# Nanobody design against a SigE family sigma factor

The target is a SigE family RNA polymerase sigma factor from Streptomycetaceae, possibly a single domain of the protein.

Target sequence: MPGDEADFIEFAVSRQQSLYGLAFLLSGSREGAQDLTQTALARLFRYWRRASRAEDLDAYARTVLLRVFFAEKKRARRERAAHMLLDPPPPPDLPDLRLTVAAALDRLPPRTRAVVVLRYWADLSVEDTAAALGCSTGTVKTLSSRSRDRLRELLPDDLWKEHRHAG

Starting nanobody (numbered sequentially, like the target, rather than by an antibody scheme): QVQLVESGGGLVQAGGSLRLSCGASGTTSAINIMGWYRQASGKQRELVASINLMDDEDYADSVKGRFTISRDNAKNTVYLQMNSLKPEDTAVYYCKAIWSLGKRRYDYWGQGTQVTVSS

A model of the two together, with the target as the first chain:
């Protein structure tokens, strides 16, 4: 029978890095990415017999991770509104330019962030992105277009300029 | 697979309200969209409202401002609050779940619940 524990461990080991990368760009922190990845993997394990029968297991795993991400964003939003906690924690103060992209993505609304990460980091088509998020291709195109303008405002100019030797 | 159980239908006078519920059970982890469709006698089944995993809501023009879809993720339940009901809202209401995996799509339907709005 497919779906035994050894098959799951093989999948998890082979895919953990890519799932973590996606989770990191969605969550904006190492701790958040670890929590998101662990939760997604736990759900995949719980339902492994069915998941292992999926024609596209990577797409299945991605959908599980996205569901966990959006459920956590909904819960956190409700908790902040209900408790009126002290200021939302500031984004990490990360002067390192290599971490600036993660910080900029974290400032996007969750739906826009998911589109950007799926389209440009995970290299999904407009159609596959729409299917993964349960929205129209028009929505994906609109959010992609808006994200370009927002990211240009948030990212240092030198992230998309190539250096040329000056004589 | 996924089983959908609707409740909340019935008879109500025009101007009244009803709340439909749809509980999803089984392997629900990959459902991308849930929603409500309706079919009046002799007519085609039509979308009423849907909600995706990002909480984006979509409504038929005929129900905007009167109906509200919502979701309780803890109970895997979707709701349709129907206010200011009209006789033309009379129909069988069906819950639908869409489970998309890569290029494959799986549609799951409930059995339907009758809503009758008297004048």
């Amino acid at each position: 029978m497919p779906g035994d524990e050894a098959d799951f461990i093989e999948f998890a080991v082979s895919r953990q890095q890519s799932l973590y990368g996606l989770a990191f760009l969605l969550s904006g922190s190492r701790e958040g990415a670890q929590d998101l990845t662990q939760t997604a993997l736990a759900r995949l394990f719980r339902y492994w017999r069915r998941a292992s029968r999926a024609e596209d297991l990577d797409a299945y795993a991605r959908t599980v991770l996205l569901r966990v991400f959006f459920a956590e964003k909904k819960r956190a939003r409700r908790e902040r509104a209900a408790h009126m906690l002290l200021d939302p924690p500031p984004p990490p103060d990360l002067p390192d330019l290599r971490l600036t992209v993660a910080a900029a993505l974290d400032r996007l609304p969750p739906r826009t962030r998911a589109v950007v990460v799926l389209r440009y980091w995970a290299d999904l088509s407009v159609e596959d992105t729409a299917a993964a998020l349960g929205c129209s291709t028009g929505t994906v195109k609109t959010l992609s277009s808006r994200s370009r303008d927002r990211l240009r405002e948030l990212l240092p100019d030198d992230l998309w300029k190539e250096h040329r030797h000056a004589g | 697979q996924v089983q959908l159980v609707e409740s909340g239908g019935g008879l109500v006078q025009a101007g009244g309200s009803l709340r439909l519920s749809c509980g999803a059970s089984g392997t629900t982890s990959a459902i991308n969209i849930m929603g409500w469709y309706r079919q009046a006698s002799g007519k085609q089944r039509e979308l009423v409202a849907s909600i995706n995993l990002m909480d984006d809501e979509d409504y038929a023009d005929s129900v905007k401002g009167r109906f509200t879809i919502s979701r309780d993720n803890a109970k895997n339940t979707v709701y349709l609050q129907m206010n200011s009901l009209k006789p033309e809202d009379t129909a069988v209401y069906y819950c639908k779940a869409i489970w998309s995996l890569g290029k494959r799509r799986y549609d799951y339907w409930g059995q339907g619940t009758q809503v009758t709005v008297s004048s």

Every structure and binding effect described here comes from prediction, and none has been measured.

## CDR2 and CDR1 at the target's G134 and R67

The N52T mutant is expected to be a weaker binder than the starting design, which serves as the template. In CDR2 of the template, N52 rests against the target's loop residue G134 and hydrogen bonds to its backbone. The mutant cannot be placed reliably on the target, so its contacts are unknown. Threonine is shorter than asparagine and branches close to the main chain, and its hydroxyl may be unable to reach the same partner.

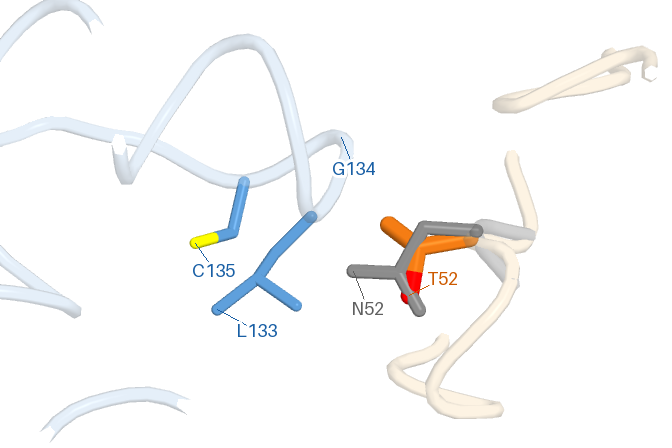
N52T laid onto the template's pose near target L133, G134 and C135, with the old side chain in gray, the new one in orange and target residues in blue. In every panel, a dashed line is a polar contact in that particular model; the text follows the consensus of the predictions, so the two can differ.

S29L, in CDR1, is expected to hurt binding. The template's S29 makes a backbone hydrogen bond with R67, on a target helix, while the leucine mutant has no dependable pose. A backbone bond does not in itself require serine, so the trouble may lie in bringing a purely hydrophobic side chain close to the target's arginines.

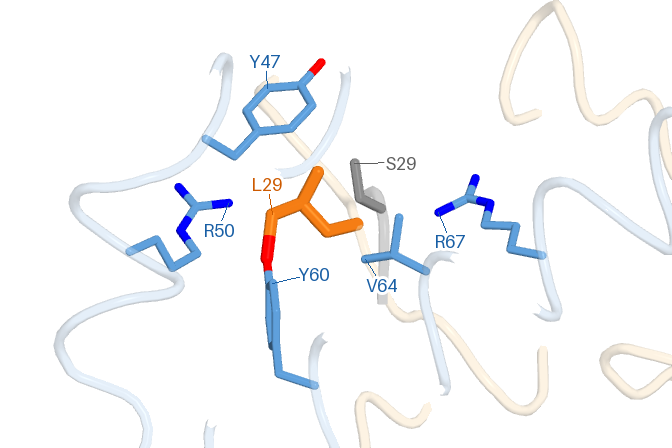
S29L shown with target Y47, R50, Y60, V64 and R67.

With N52R, the nanobody is expected to be a weaker binder. The mutation replaces the compact amide that bonds to the backbone of target G134 with a long, positively charged side chain, and the resulting complex is uncertain. Arginine is a good hydrogen bond donor, but it probably overshoots a partner this close.

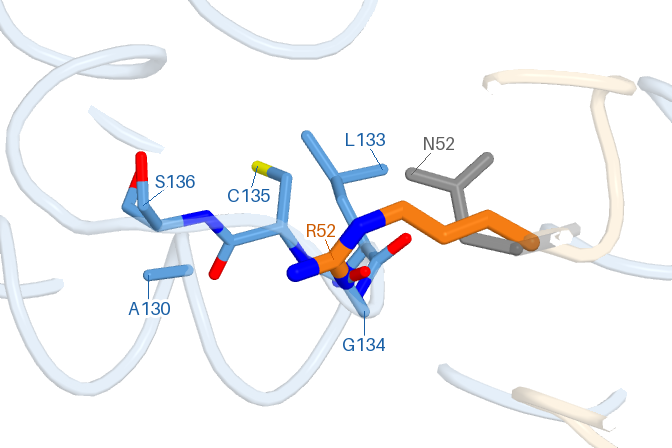
N52R overlaid on the template's pose beside target A130, L133, G134, C135 and S136.

The S29P mutation is expected to hurt. No trustworthy pose shows whether the backbone bond between binder position 29 and target R67 survives. Proline restricts the main chain and has no amide hydrogen, so it could distort this stretch of CDR1.

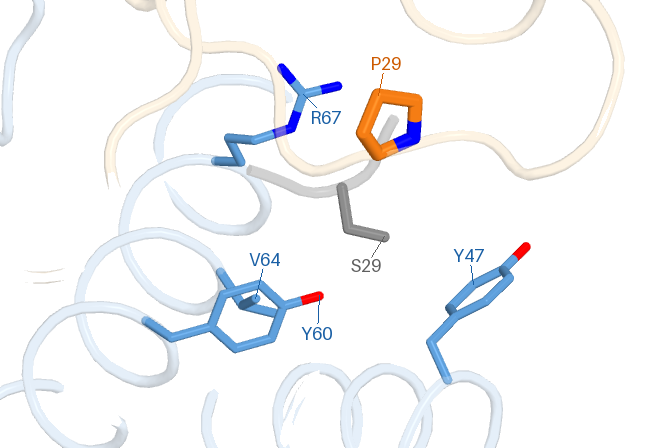
S29P placed on the template's pose among target Y47, Y60, V64 and R67.

A weaker binder is expected from M54L. The template's M54, in CDR2, lies against target F70, R111, L133 and C135, a largely hydrophobic patch. The mutant's binding mode is unresolved. Leucine is similarly hydrophobic, which suggests that shape matters here: the flexible, unbranched methionine may settle between these residues in a way that a forked side chain cannot.

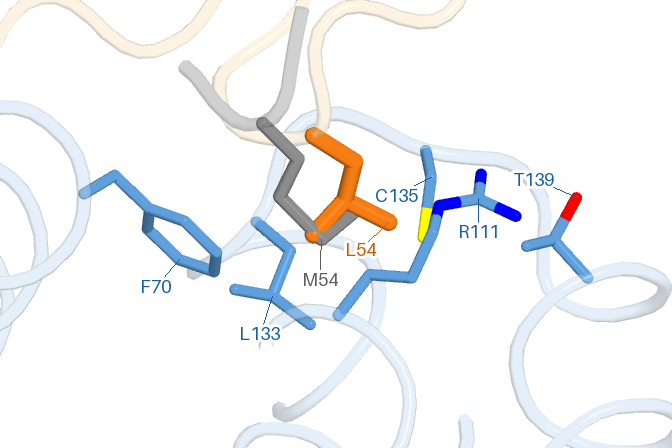
M54L with target F70, R111, L133, C135 and T139.

A30G is expected to hurt binding. In CDR1, the methyl group of A30 touches Y60 and T63 on a target helix. Glycine removes that group and loosens the loop, and either effect could contribute, although the model of the mutant is too uncertain to tell them apart.

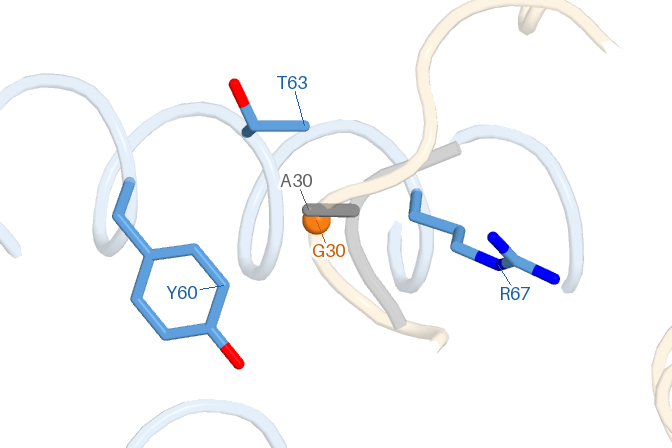
A30G next to target Y60, T63 and R67.

## CDR3 and CDR2 at the target's E55 and R111

The R104G mutant is expected to be a weaker binder. R104, in CDR3, lies along the target's loop residue E55 and forms a salt bridge with it. The prediction does not settle on a pose for the mutant, but glycine can supply neither the charge nor the contact surface, which is a plausible reason for the loss.

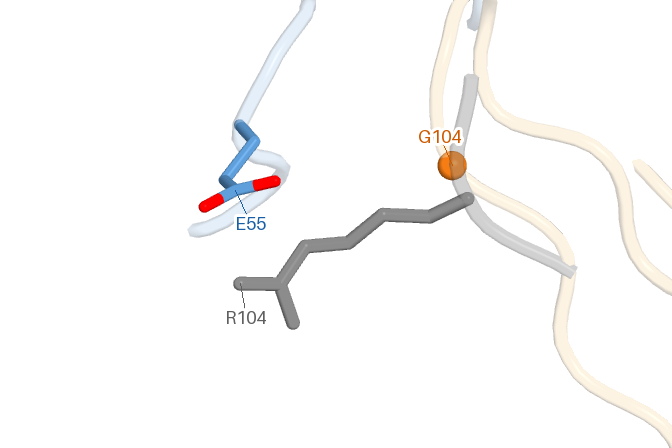
R104G and target E55.

Together, N52D+D56G are expected to hurt. In the template, N52 bonds to the backbone of target G134, and the binder's D56 forms a salt bridge with target R111. Aspartate at 52 keeps the shape of asparagine but cannot normally donate a side-chain hydrogen bond, while glycine at 56 removes the charge that pairs with R111. The complex is poorly defined, and the loss cannot be assigned to either mutation.

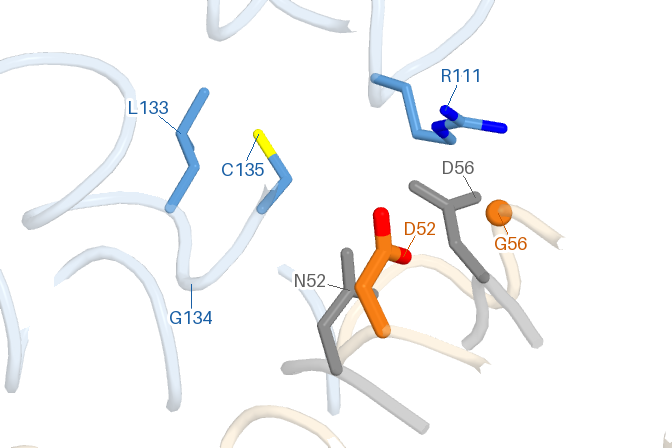
N52D+D56G with target R111, L133, G134 and C135.

## CDR1 and its neighbors across the target's helices

The T28V+I33R mutant is expected to be a stronger binder, and it becomes the template. Both positions are in CDR1. T28 makes a backbone hydrogen bond with target R67, whereas V28 only grazes that residue. I33 simply rests on target G134, and R33 keeps this contact while adding a hydrogen bond to the G134 backbone.

Elsewhere, the binder's N52 gains a bond to the backbone of target L133, and its L101 comes to lie against target A59. A firmer hold on the backbone around G134 is a reasonable explanation for the gain, but neither mutation is tested alone.

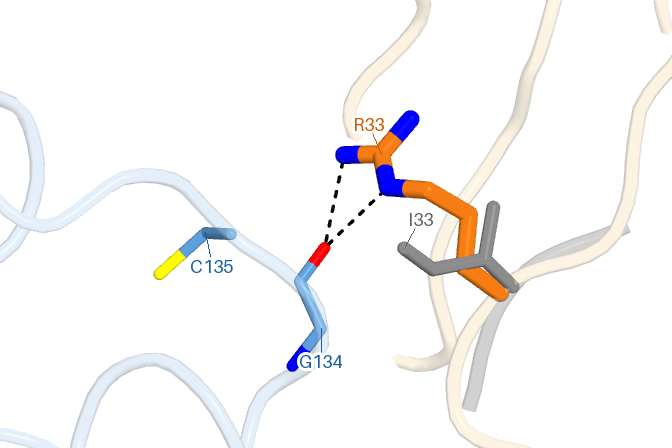
The I33R mutation beside target G134 and C135.

I31V+S100Q is expected to give a much weaker binder than the new template. I31, in CDR1, has a backbone hydrogen bond with target R67, and S100, in CDR3, sits against target A131. No reliable pose emerges for the mutant. The smaller valine might support CDR1 less well, or the longer glutamine might crowd the helix carrying A131, and the two possibilities cannot be separated.

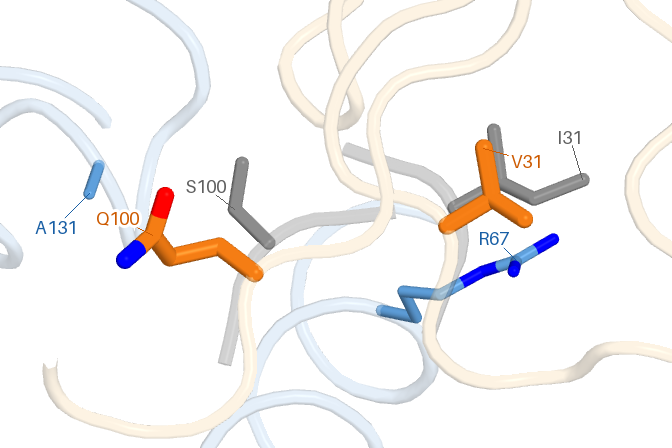
I31V+S100Q with target R67 and A131.

S29R+S100T is expected to hurt badly. The mutations replace the serine that bonds through its backbone to target R67 and the serine that touches target A131, and they leave the pose in doubt. Arginine at 29 would bring positive charge toward a surface already rich in arginine, while threonine at 100 adds a branch at a close contact. Either or both could be responsible.

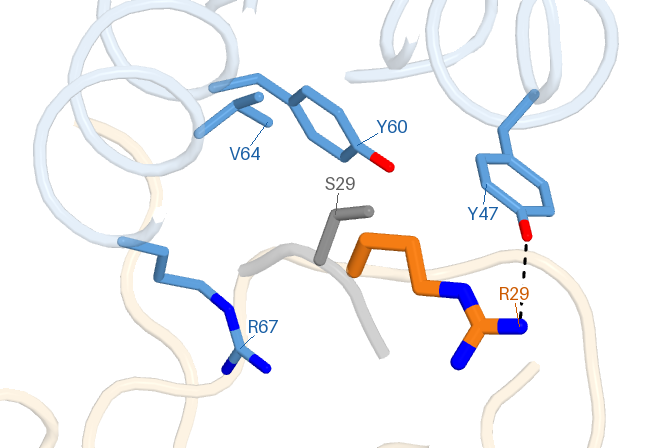
The S29R mutation among target Y47, Y60, V64 and R67.

S29E is expected to help and is carried forward into the template. E29 keeps the backbone hydrogen bond that serine makes with target R67. It also reaches target R43 and Y47, lying against both and forming a salt bridge with R43. Charge complementarity is the likely reason, and it fits the other mutants at this position, since leucine, proline and arginine offer no negative charge to this basic surface.

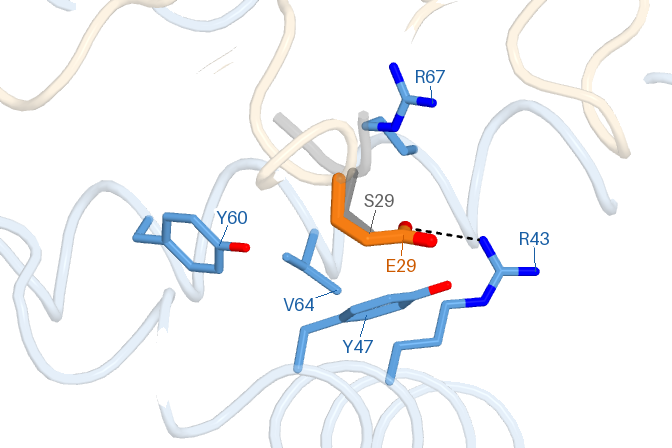
S29E with target R43, Y47, Y60, V64 and R67.

Adding A30L is expected to produce a stronger binder, and this mutant takes over as the template. By this stage A30 touches only target Y60, whereas L30 covers both Y60 and T63. Given the result with glycine, the site appears to reward more nonpolar surface against this helix.

The surrounding contacts also shift. The binder's E29 gives up its salt bridge with target R43 and its backbone bond with R67, and instead lies against Y60 and hydrogen bonds to it. The binder's S100 gains a bond to the backbone of target A131, while N32 loses its bond to the backbone of target A132. The predicted gain may therefore reflect this rearrangement as well as the leucine's own contacts.

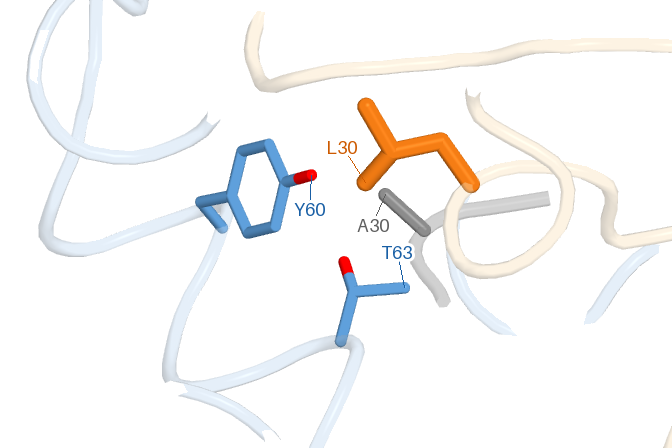
A30L against target Y60 and T63.

## CDR3, CDR1 and CDR2 at the target's charged and polar sites

K103S is expected to leave binding about the same, and the template keeps its lysine. K103, in CDR3, forms a salt bridge with D128 on a target helix, which the short serine hardly reaches. That bridge seems to contribute little, perhaps because the binder's R105 also pairs with D128 in the template.

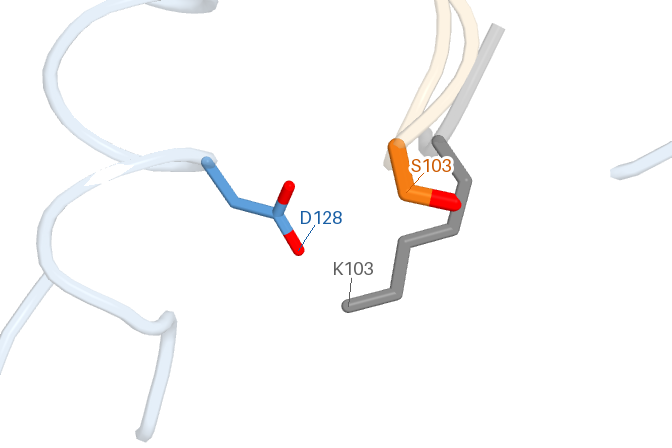
K103S and target D128.

The E29Y mutant is expected to be a far weaker binder. In the current template, E29 lies against target Y47 and Y60, hydrogen bonds to Y60 and forms a salt bridge with R50. With tyrosine there, the nanobody's placement is uncertain. A bulky, neutral ring cannot replace the charge pair, which supports the inference that this site prefers an acidic side chain.

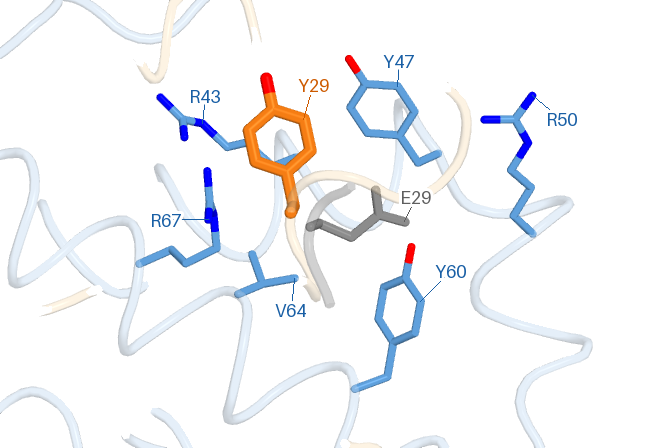
E29Y surrounded by target R43, Y47, R50, Y60, V64 and R67.

G102Y+R104K, both in CDR3, is expected to hurt severely. G102 makes only glancing contact with the target's D56, A59 and D128, and Y102 lies against the target's D56. K104 keeps the salt bridge with target E55 but loses the close packing that arginine provides. The binder's S100 also loses its bond to the backbone of target A131, although the binder's framework residue R71 is no longer close to the like charge of target K74.

These mixed changes do not readily explain so large a drop. Replacing glycine may alter the shape of CDR3, but neither mutation is isolated.

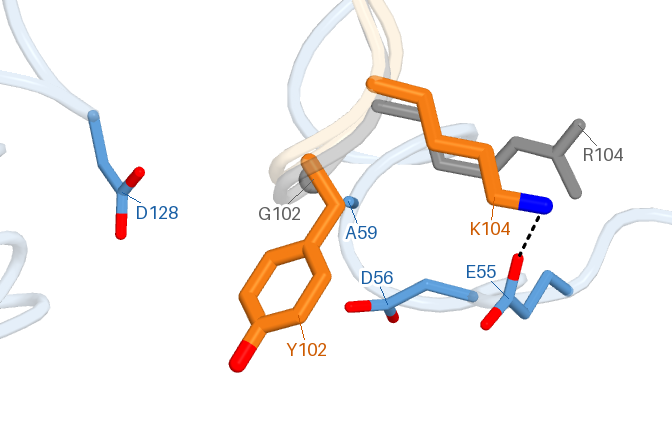
G102Y+R104K with the target's E55, D56, A59 and D128.

A much weaker binder is expected from N52Y. The template's N52 now bonds to the backbones of both L133 and G134 in the target, and it still rests on G134. The mutant yields no credible pose, and a tyrosine ring is probably too large for this close approach. Every replacement tried here, alone or in a pair, is predicted to do worse, which suggests that both the size and the hydrogen bonding of asparagine matter.

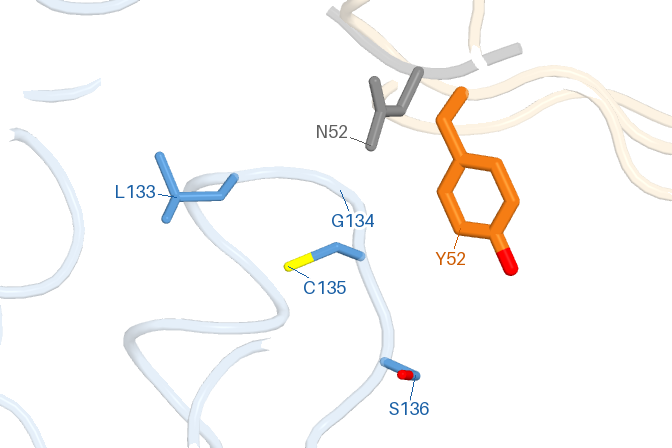
N52Y near target L133, G134, C135 and S136.

K103V is expected to hurt greatly. Valine cannot make the salt bridge that K103 forms with target D128, and the mutant's pose is unreliable. Losing the bridge is an insufficient explanation, because serine also loses it with little predicted effect. A hydrophobic, beta-branched residue may instead suit this polar setting poorly or disturb the conformation of CDR3.

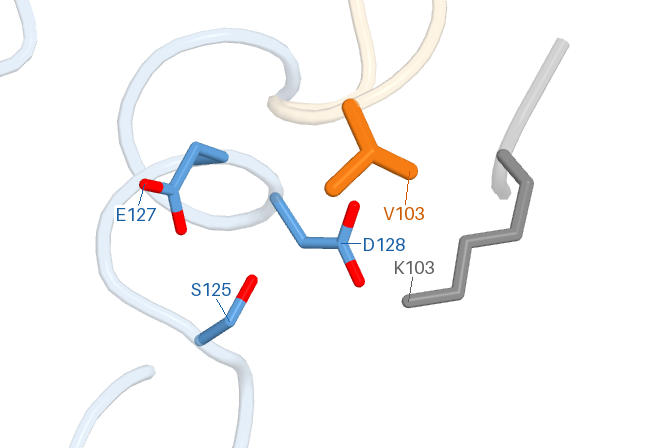
K103V laid onto the template's pose beside target S125, E127 and D128.

## The whole interface

The best design overall carries T28V+S29E+A30L+I33R, all in CDR1. It is expected to be a far stronger binder than the starting nanobody, and its interface is predicted with confidence.

Final sequence: QVQLVESGGGLVQAGGSLRLSCGASGTVELINRMGWYRQASGKQRELVASINLMDDEDYADSVKGRFTISRDNAKNTVYLQMNSLKPEDTAVYYCKAIWSLGKRRYDYWGQGTQVTVSS

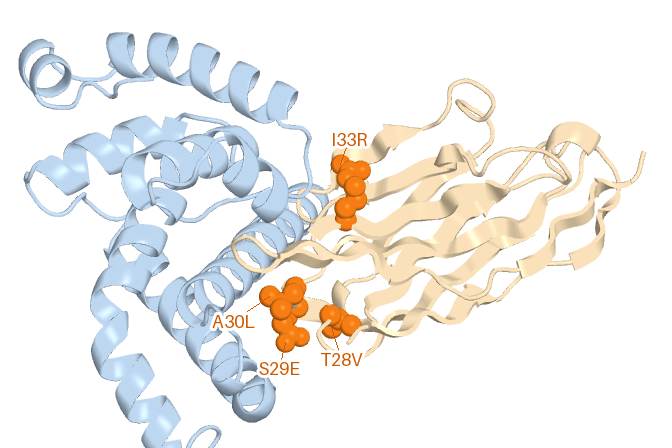
The final complex, with the target in pale blue, the binder in pale orange and the side chains that differ from the start as orange spheres.

## What the target wants from a binder

In CDR1, the predictions favor glutamate at 29, where it meets target Y47, R50 and Y60, and leucine at 30, where it covers Y60 and T63. The binder's I31 holds a backbone bond with target R67. Arginine at 33 bonds to the backbone of target G134, though its benefit is seen only together with V28.

In CDR2, they favor asparagine at 52 for the backbone of target L133 and G134, and flexible methionine at 54 for the patch formed by F70, R111, L133 and C135. The binder's L53 adds hydrophobic contact with F70 and L133. Its D55 pairs with target K74 and R77, and its D56 with target R111, although neither acid is tested alone.

In CDR3, the favored design has a small serine at 100 against target A131, leucine at 101 on A59 and Y60, glycine at 102 and arginine at 104 facing E55. Position 103, near target D128, accepts either lysine or serine.

The predictions argue against leucine, proline or tyrosine at binder position 29, glycine at 30 or 104, leucine at 54, valine at 103, and all the tested replacements of N52. The pairs I31V+S100Q, S29R+S100T and G102Y+R104K are also best avoided, although the responsible mutation in each remains unknown.